# Fitting a nanobody to a HigA family antidote protein

A methionine at the end of a helix sat in the middle of this binding site, with side chains from all three of the starting nanobody's binding loops (CDR1, CDR2 and CDR3) gathered around it. It belonged to the target, a HigA family addiction module antidote protein from Pseudomonadota.

Target sequence: MVTTAWHQLSATQGTPPGVPPRAPWHPGHFLNRNYLAPMGLSQTNAARLLGVSRRRLHELVRGQRSMTPDTAIRCALVFRSDATFWLALQAAWDNFQAWKLLRSRPGHAPGIR

Starting nanobody: DVQLVESGGGLVQPGGSLRLSCAASGRTDRIISMGWFRQAPGKEREFIGAIFWINGLTYYAVSEKGRFTISRDNSKNTLYLQMNSLRPEDTAVYYCAAHAAGGRAFSESFKTYWGQGTLVTVSS

Predicted complex (target, then binder):
Amino acid sequence: MVTTAWHQLSATQGTPPGVPPRAPWHPGHFLNRNYLAPMGLSQTNAARLLGVSRRRLHELVRGQRSMTPDTAIRCALVFRSDATFWLALQAAWDNFQAWKLLRSRPGHAPGIR
Amino acid sequence: DVQLVESGGGLVQPGGSLRLSCAASGRTDRIISMGWFRQAPGKEREFIGAIFWINGLTYYAVSEKGRFTISRDNSKNTLYLQMNSLRPEDTAVYYCAAHAAGGRAFSESFKTYWGQGTLVTVSS
């Protein structure tokens, strides 16, 4: 794979379509702020409700674990939300982190080749 | 789009029991959970507990555990609060609330609908 061509493309391009311009909310932060906290659900009760371990839920809410399709479906069933919505939040987060990493790598910064 | 009407409040002696009801109408097919809150004069509104419609799971504020029981009937449109061993400090306006899906807009997670409240007075 020719990395030089890729470096030149990324150095001369603005933020690609589909990458948020600012750090987006992690889907776990969104779940906590928009569902768990407003509904008065403790992480223990939310884990029981979603049928996941307390640790899995805690890591998700802290932004330390991805919103997987399995978890997205569980949220959709419990909260009558759209499973694709949760995956879209995760994709936005992943795209932002990947773009941030690509722009910060040594030898890949704009003007350095 | 959800309307809530509480009933069953009134005057009761210390140590007594009272059962509150909350009838839901309108777009009830979108209800995620229903619950009870209360507000005593000069105090902030306090969560009591709630029930999730999908599986009937109940959860309670720690302070109310053991004396209050939340349930629903077979219609799944009526929420109940059974209050036992009532004390004067339980005197408050009791509110029913429902969390319902808000039409699947990206910016909305759910809407909260409130009843008008029903007064419970505990005194000898």

Numbering is sequential along each chain, not by an antibody scheme, which makes that methionine target Met39. All structures and effects on binding were computed, not measured. Each design added substitutions to the incumbent, the best nanobody so far, and was compared with it.

1. Ile31Tyr changed a CDR1 residue whose backbone hydrogen-bonded to target Arg80. The substitution was predicted to weaken binding and was dropped. Tyrosine kept the bond but added no contact, while binder Ile54 came away from target Leu77. The larger ring may have nudged the loops out of place.

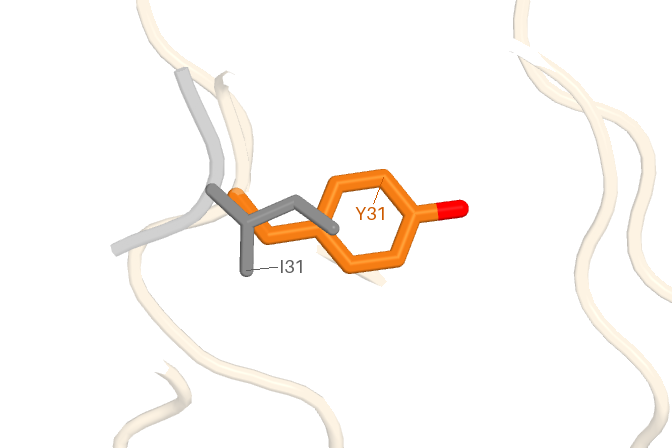
Ile31Tyr, with the old side chain gray and the new one orange; target residues, blue in close-ups, are too distant to appear here. Dashes in these pictures mark polar contacts in a single prediction; only those that persist from model to model count as bonds in the text.

2. Glu108Gly removed a CDR3 side chain that had no consistent partner on the target. Predicted binding was about the same, so the incumbent stayed. The glycine backbone hydrogen-bonded to target Tyr35, and binder Phe106 met target Asp82, apparently without net benefit.

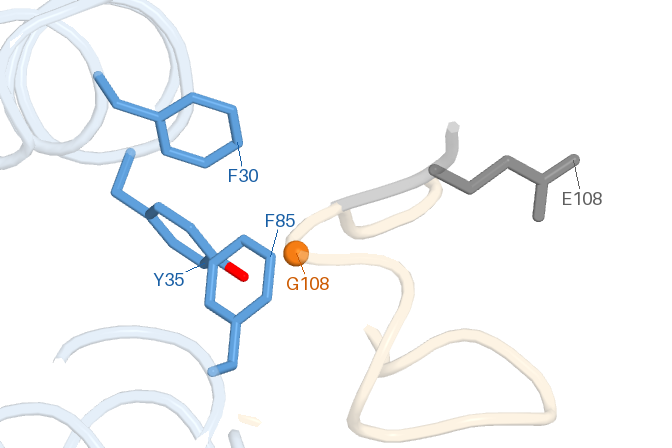
Glu108Gly, with the old binder laid onto the new pose, beside target Phe30, Tyr35 and Phe85.

3. Ser109Tyr + Phe110Tyr altered neighbors in CDR3. The serine had touched target Asn34 and hydrogen-bonded to its backbone and to Tyr35, while the phenylalanine lay against target Tyr35, Pro38 and Met39. The pair was computed to be strongly unfavorable and was discarded. No reliable bound structure emerged. Crowding at 109 or a buried hydroxyl at 110 could have been responsible.

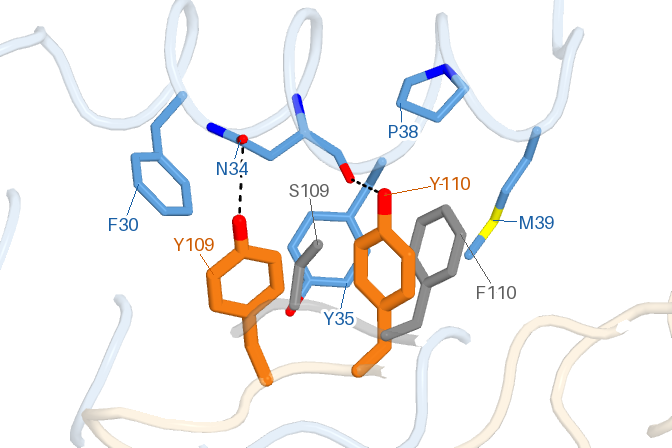
Ser109Tyr + Phe110Tyr with target Phe30, Asn34, Tyr35, Pro38 and Met39.

4. Leu57Thr shortened a CDR2 side chain that rested on target Arg48 and Leu49. This design was predicted to bind far worse, leaving the incumbent in place. It could not be positioned on the target with confidence. Threonine, smaller and more polar, probably covered that stretch of helix poorly.

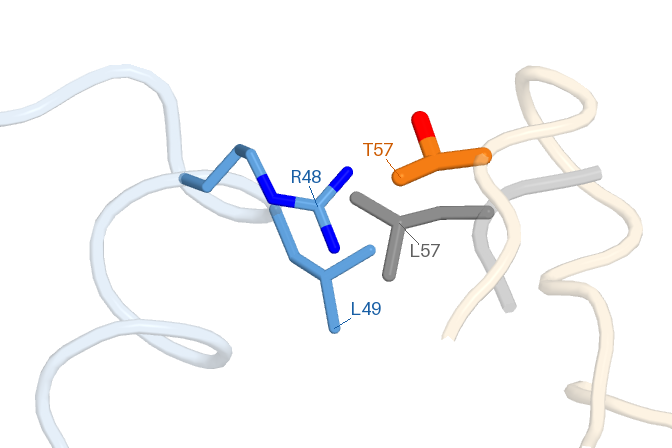
Leu57Thr beside target Arg48 and Leu49.

5. Ser109Met replaced the serine that hydrogen-bonded to target Asn34 and Tyr35. It was computed to be unfavorable and was not kept. Methionine touched target Phe30 and Asn34 but made neither bond, and binder Phe52 lost contact with target Met39. The added nonpolar surface seemed a poor trade for a small polar fit.

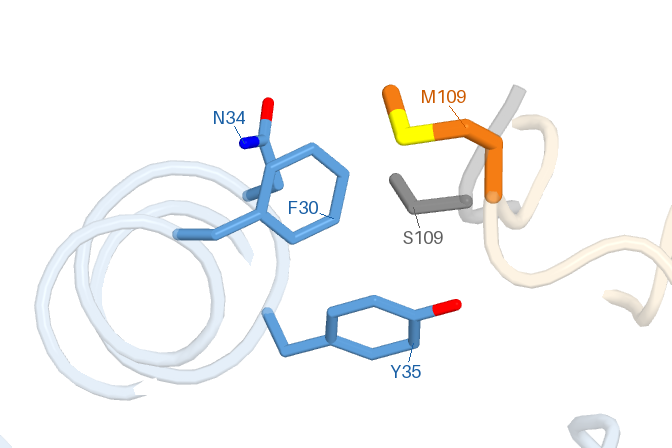
Ser109Met near target Phe30, Asn34 and Tyr35.

6. Tyr59Gln exchanged a CDR2 ring that hydrogen-bonded to the backbone of target Met39 and lay along Gly40, Leu41 and Asn45. The substitution was predicted to strengthen binding, and this design became the incumbent. Glutamine still touched target Leu41 and hydrogen-bonded to Asn45 and the Gly40 backbone. Its flexible amide may have suited this polar edge enough to offset binder Phe52 parting from target Val78 and Phe79.

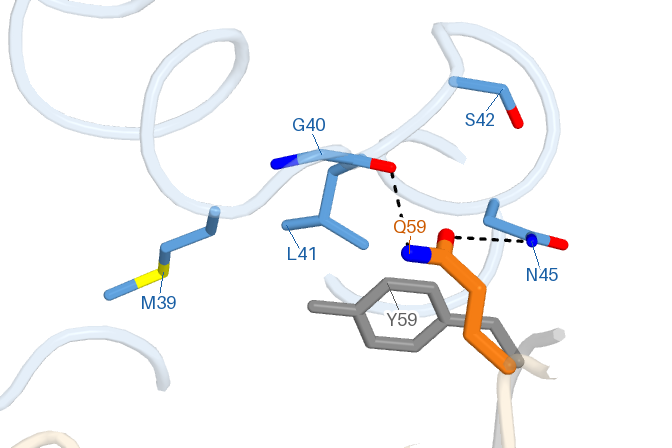
Tyr59Gln with target Met39, Gly40, Leu41, Ser42 and Asn45.

7. Leu57Phe put a ring where leucine now touched target Asn45, Arg48 and Leu49. Predicted to bind better, the design took over as incumbent. Phenylalanine kept the same partners, and its broad face plausibly covered them more fully. Nearby, binder Asn55 gained a hydrogen bond to the backbone of target Leu49, although binder Gln59 let go of target Gly40 and Leu41, and binder Ala101 left target Arg80.

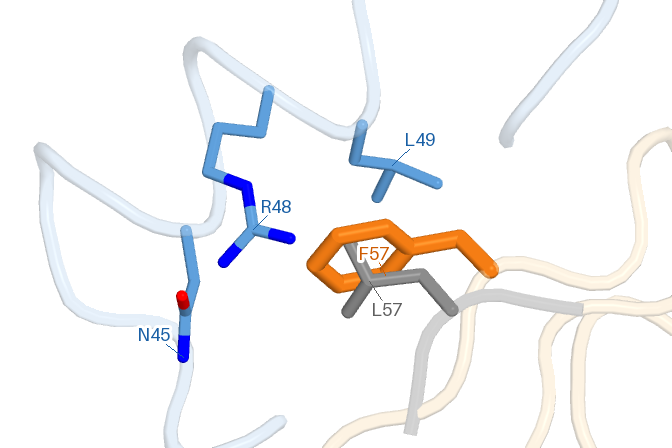
Leu57Phe against target Asn45, Arg48 and Leu49.

8. Arg30Ser + Gln59Tyr trimmed a CDR1 arginine that only grazed target Arg80 and restored tyrosine where glutamine hydrogen-bonded to target Asn45. The combination was computed to be favorable, and both substitutions were carried forward. Serine also just brushed Arg80. Tyrosine recovered its original contacts, and binder Phe52 regained target Val78 and Phe79, while binder Ile32, Ile54 and Asn55 lost their respective contacts with target Met39, Val78 and Leu49. The preference at 59 may have changed once Phe57 was present, but neither substitution could be credited alone.

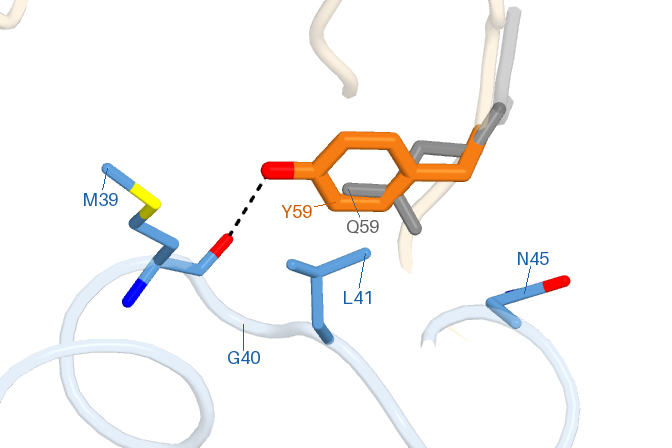
Gln59Tyr with target Met39, Gly40, Leu41 and Asn45.

9. Phe52Val + Asn55Val both fell in CDR2. The phenylalanine had nestled among target Met39, Leu41, Leu49, Val78 and Phe79, whereas the asparagine hardly reached Leu49. Predicted binding was essentially unchanged, and the incumbent remained. Val52 retained only target Leu49 and Phe79, and Val55 picked up Val78. The nanobody also shifted, bringing its Ile32, Ser33 and Ile54 onto target Tyr35, Met39 and Val78, while Ile32 and Phe110 gave up other contacts. This repacking may have compensated for the missing ring.

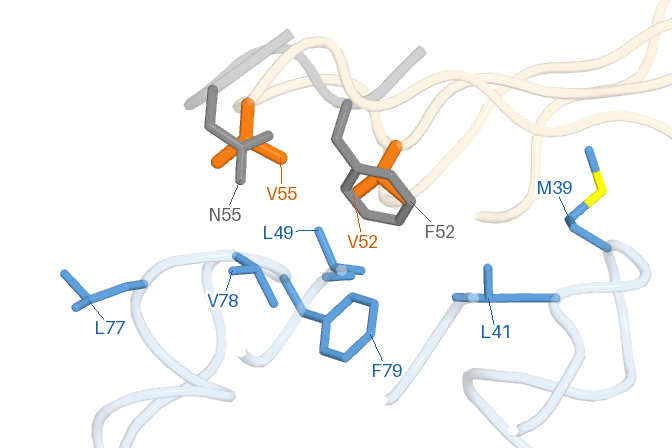
Phe52Val + Asn55Val among target Met39, Leu41, Leu49, Leu77, Val78 and Phe79.

10. Ile31Thr + Phe52Leu changed the residue whose backbone bonded to target Arg80, along with the ring in the hydrophobic patch between target Met39 and Phe79. Together they were predicted to weaken binding greatly, and neither was kept. Threonine preserved the bond, but leucine reached only target Leu49. New contacts from binder Ile32 to target Met39 and from binder His99 to target Pro38 apparently could not make up the difference.

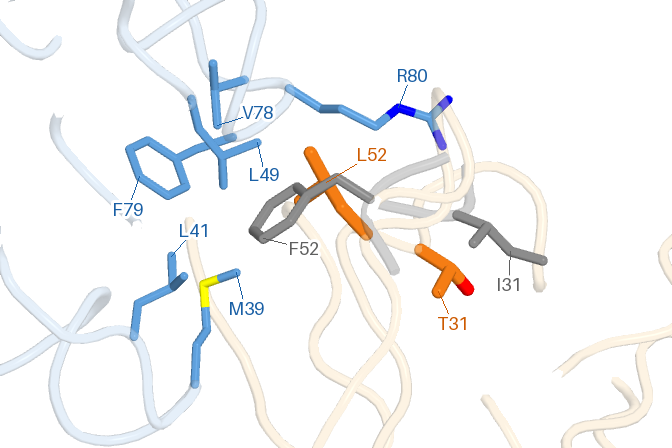
Ile31Thr + Phe52Leu with target Met39, Leu41, Leu49, Val78, Phe79 and Arg80.

11. Glu108Gly was tried again, now that the glutamate leaned on target Phe85 and bonded through its backbone to target Tyr35. The computed effect was roughly neutral, so glutamate stayed. Glycine kept the bond and lost Phe85, suggesting that the side-chain contact was worth little.

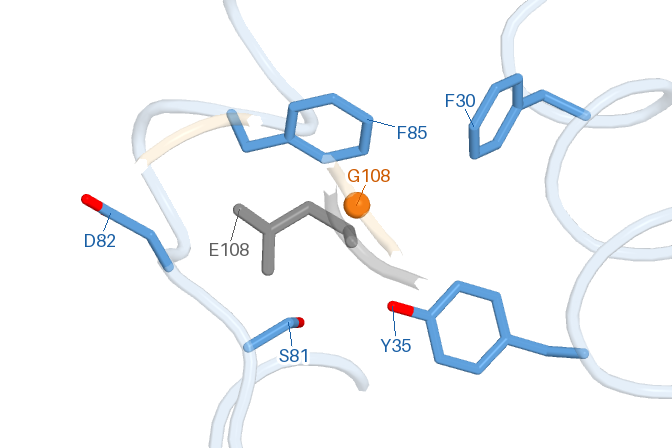
Glu108Gly near target Phe30, Tyr35, Ser81, Asp82 and Phe85.

12. Ser30Arg + His99Arg replaced a serine at the fringe of target Arg80 and a CDR3 histidine resting on target Met39. The design was predicted to bind about as well as the incumbent and did not replace it. Arg30 remained marginal, while Arg99 held on to target Met39 and hydrogen-bonded to the Pro38 backbone. Binder Asp29 lost its backbone bond to target Arg80, so gains and losses may have canceled.

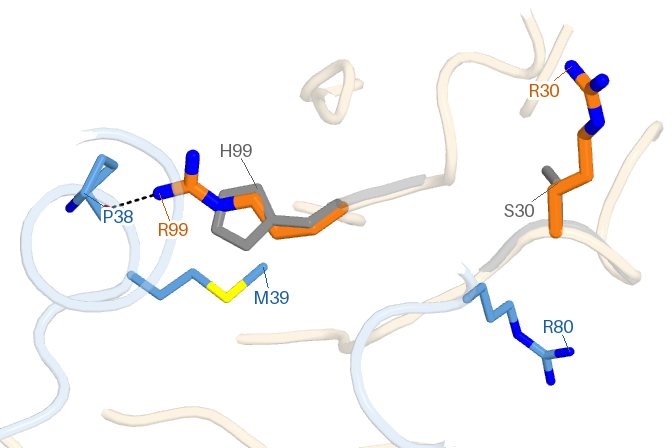
Ser30Arg + His99Arg with target Pro38, Met39 and Arg80.

13. Phe52Leu, this time alone, removed the ring that spanned target Met39, Leu41, Leu49, Val78 and Phe79. It was computed to be highly unfavorable and was set aside. Leucine again touched only Leu49, though binder His99 bonded to the backbone of target Pro38 and binder Phe110 reached target Asn34. Poor filling of the patch was the likely cause, and could also account for design 10. The still smaller valine had been tolerated, but alongside Asn55Val and in a shifted pose.

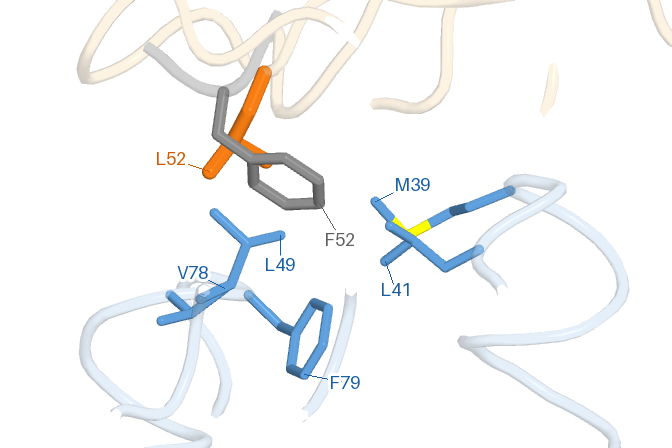
Phe52Leu among target Met39, Leu41, Leu49, Val78 and Phe79.

14. Ile32Phe + Phe52Tyr enlarged a CDR1 residue lying against target Phe79 and Arg80 and added a hydroxyl to the ring in the adjoining hydrophobic patch. Binding was predicted to be much weaker, and the incumbent stood. There was no trustworthy pose to inspect. The larger side chains might have competed for room near target Phe79, or the hydroxyl might have lacked a polar partner.

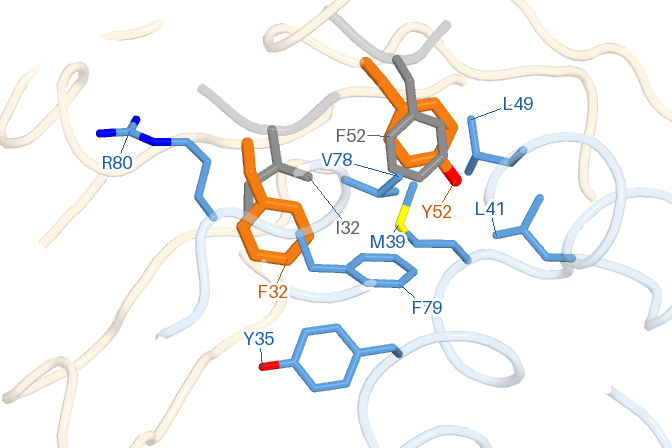
Ile32Phe + Phe52Tyr with target Tyr35, Met39, Leu41, Leu49, Val78, Phe79 and Arg80.

15. Ile54Ser swapped a CDR2 residue that only skimmed target Leu77 for a small polar one. Predicted binding hardly moved, and isoleucine was retained. Serine found no lasting partner, while binder Ser30 gained a backbone hydrogen bond to target Arg80. Position 54 appeared to contribute little in this pose.

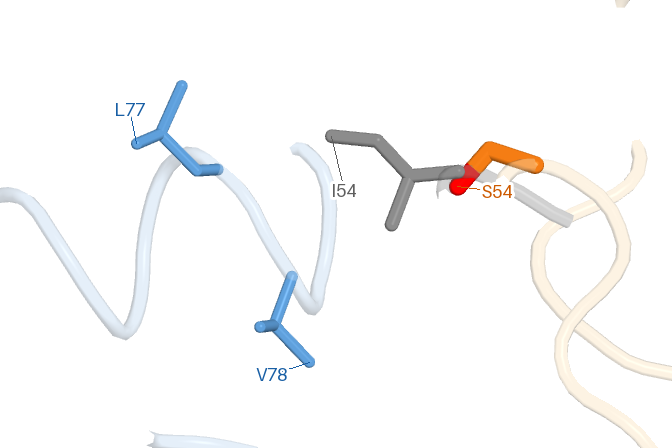
Ile54Ser near target Leu77 and Val78.

16. Glu108Ile + Phe110Leu changed the glutamate that contacted target Tyr35 and Phe85 and the ring that covered target Tyr35, Pro38 and Met39. This design was predicted to bind worse and was passed over. Isoleucine kept the backbone bond to Tyr35 but lost Phe85. Leucine no longer reached Pro38, which binder His99 now touched and hydrogen-bonded to. Given the tolerance for glycine at 108, the lost ring was the likelier cause, although it was not tested alone.

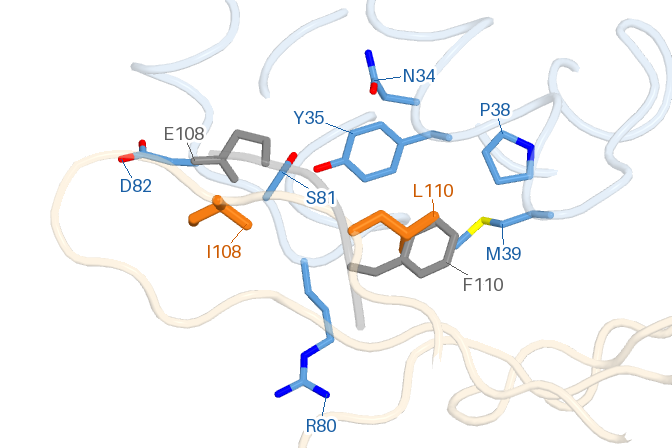
Glu108Ile + Phe110Leu with target residues including Asn34, Tyr35, Pro38, Met39 and Asp82.

17. Glu108Met put an uncharged chain in place of the glutamate that touched target Phe85 and bonded to target Tyr35. It was computed to make little difference and was not adopted. Methionine kept the Phe85 contact without the backbone bond, which suggested that even this bond was dispensable.

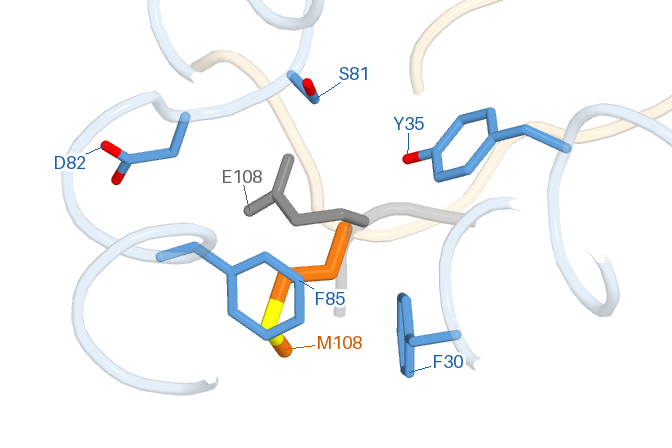
Glu108Met near target Phe30, Tyr35, Ser81, Asp82 and Phe85.

The best nanobody overall was design 8, which had a confidently modelled interface and was predicted to bind far better than the start. It differed only by Arg30Ser + Leu57Phe, since position 59 had returned to tyrosine.

Final nanobody: DVQLVESGGGLVQPGGSLRLSCAASGRTDSIISMGWFRQAPGKEREFIGAIFWINGFTYYAVSEKGRFTISRDNSKNTLYLQMNSLRPEDTAVYYCAAHAAGGRAFSESFKTYWGQGTLVTVSS

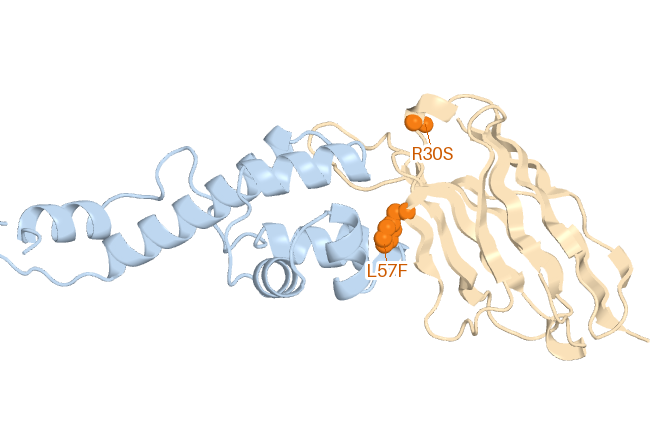
The final complex, with the target pale blue, the binder pale orange and the side chains that differ from the start as orange spheres.

The predictions favored a binder that laid aromatic side chains across the target's nonpolar surfaces. Binder Phe52 filled the patch formed by target Met39, Leu41, Leu49, Val78 and Phe79. Binder Phe57 covered the target helix at Asn45, Arg48 and Leu49, and binder Phe110 lay over target Tyr35, Pro38 and Met39.

Around those rings, the predictions favored hydrogen bonding: a small serine at binder position 109, and tyrosine or glutamine at 59, perhaps depending on the neighbors. CDR1 held target Arg80 largely through its backbone, while binder positions 54 and 108 looked open to variation. The changes to avoid, as computed, were leucine at 52, threonine at 57, tyrosine at 31 and methionine at 109. Paired substitutions that put tyrosine at 52, or tyrosine or leucine at 110, were also predicted to weaken binding.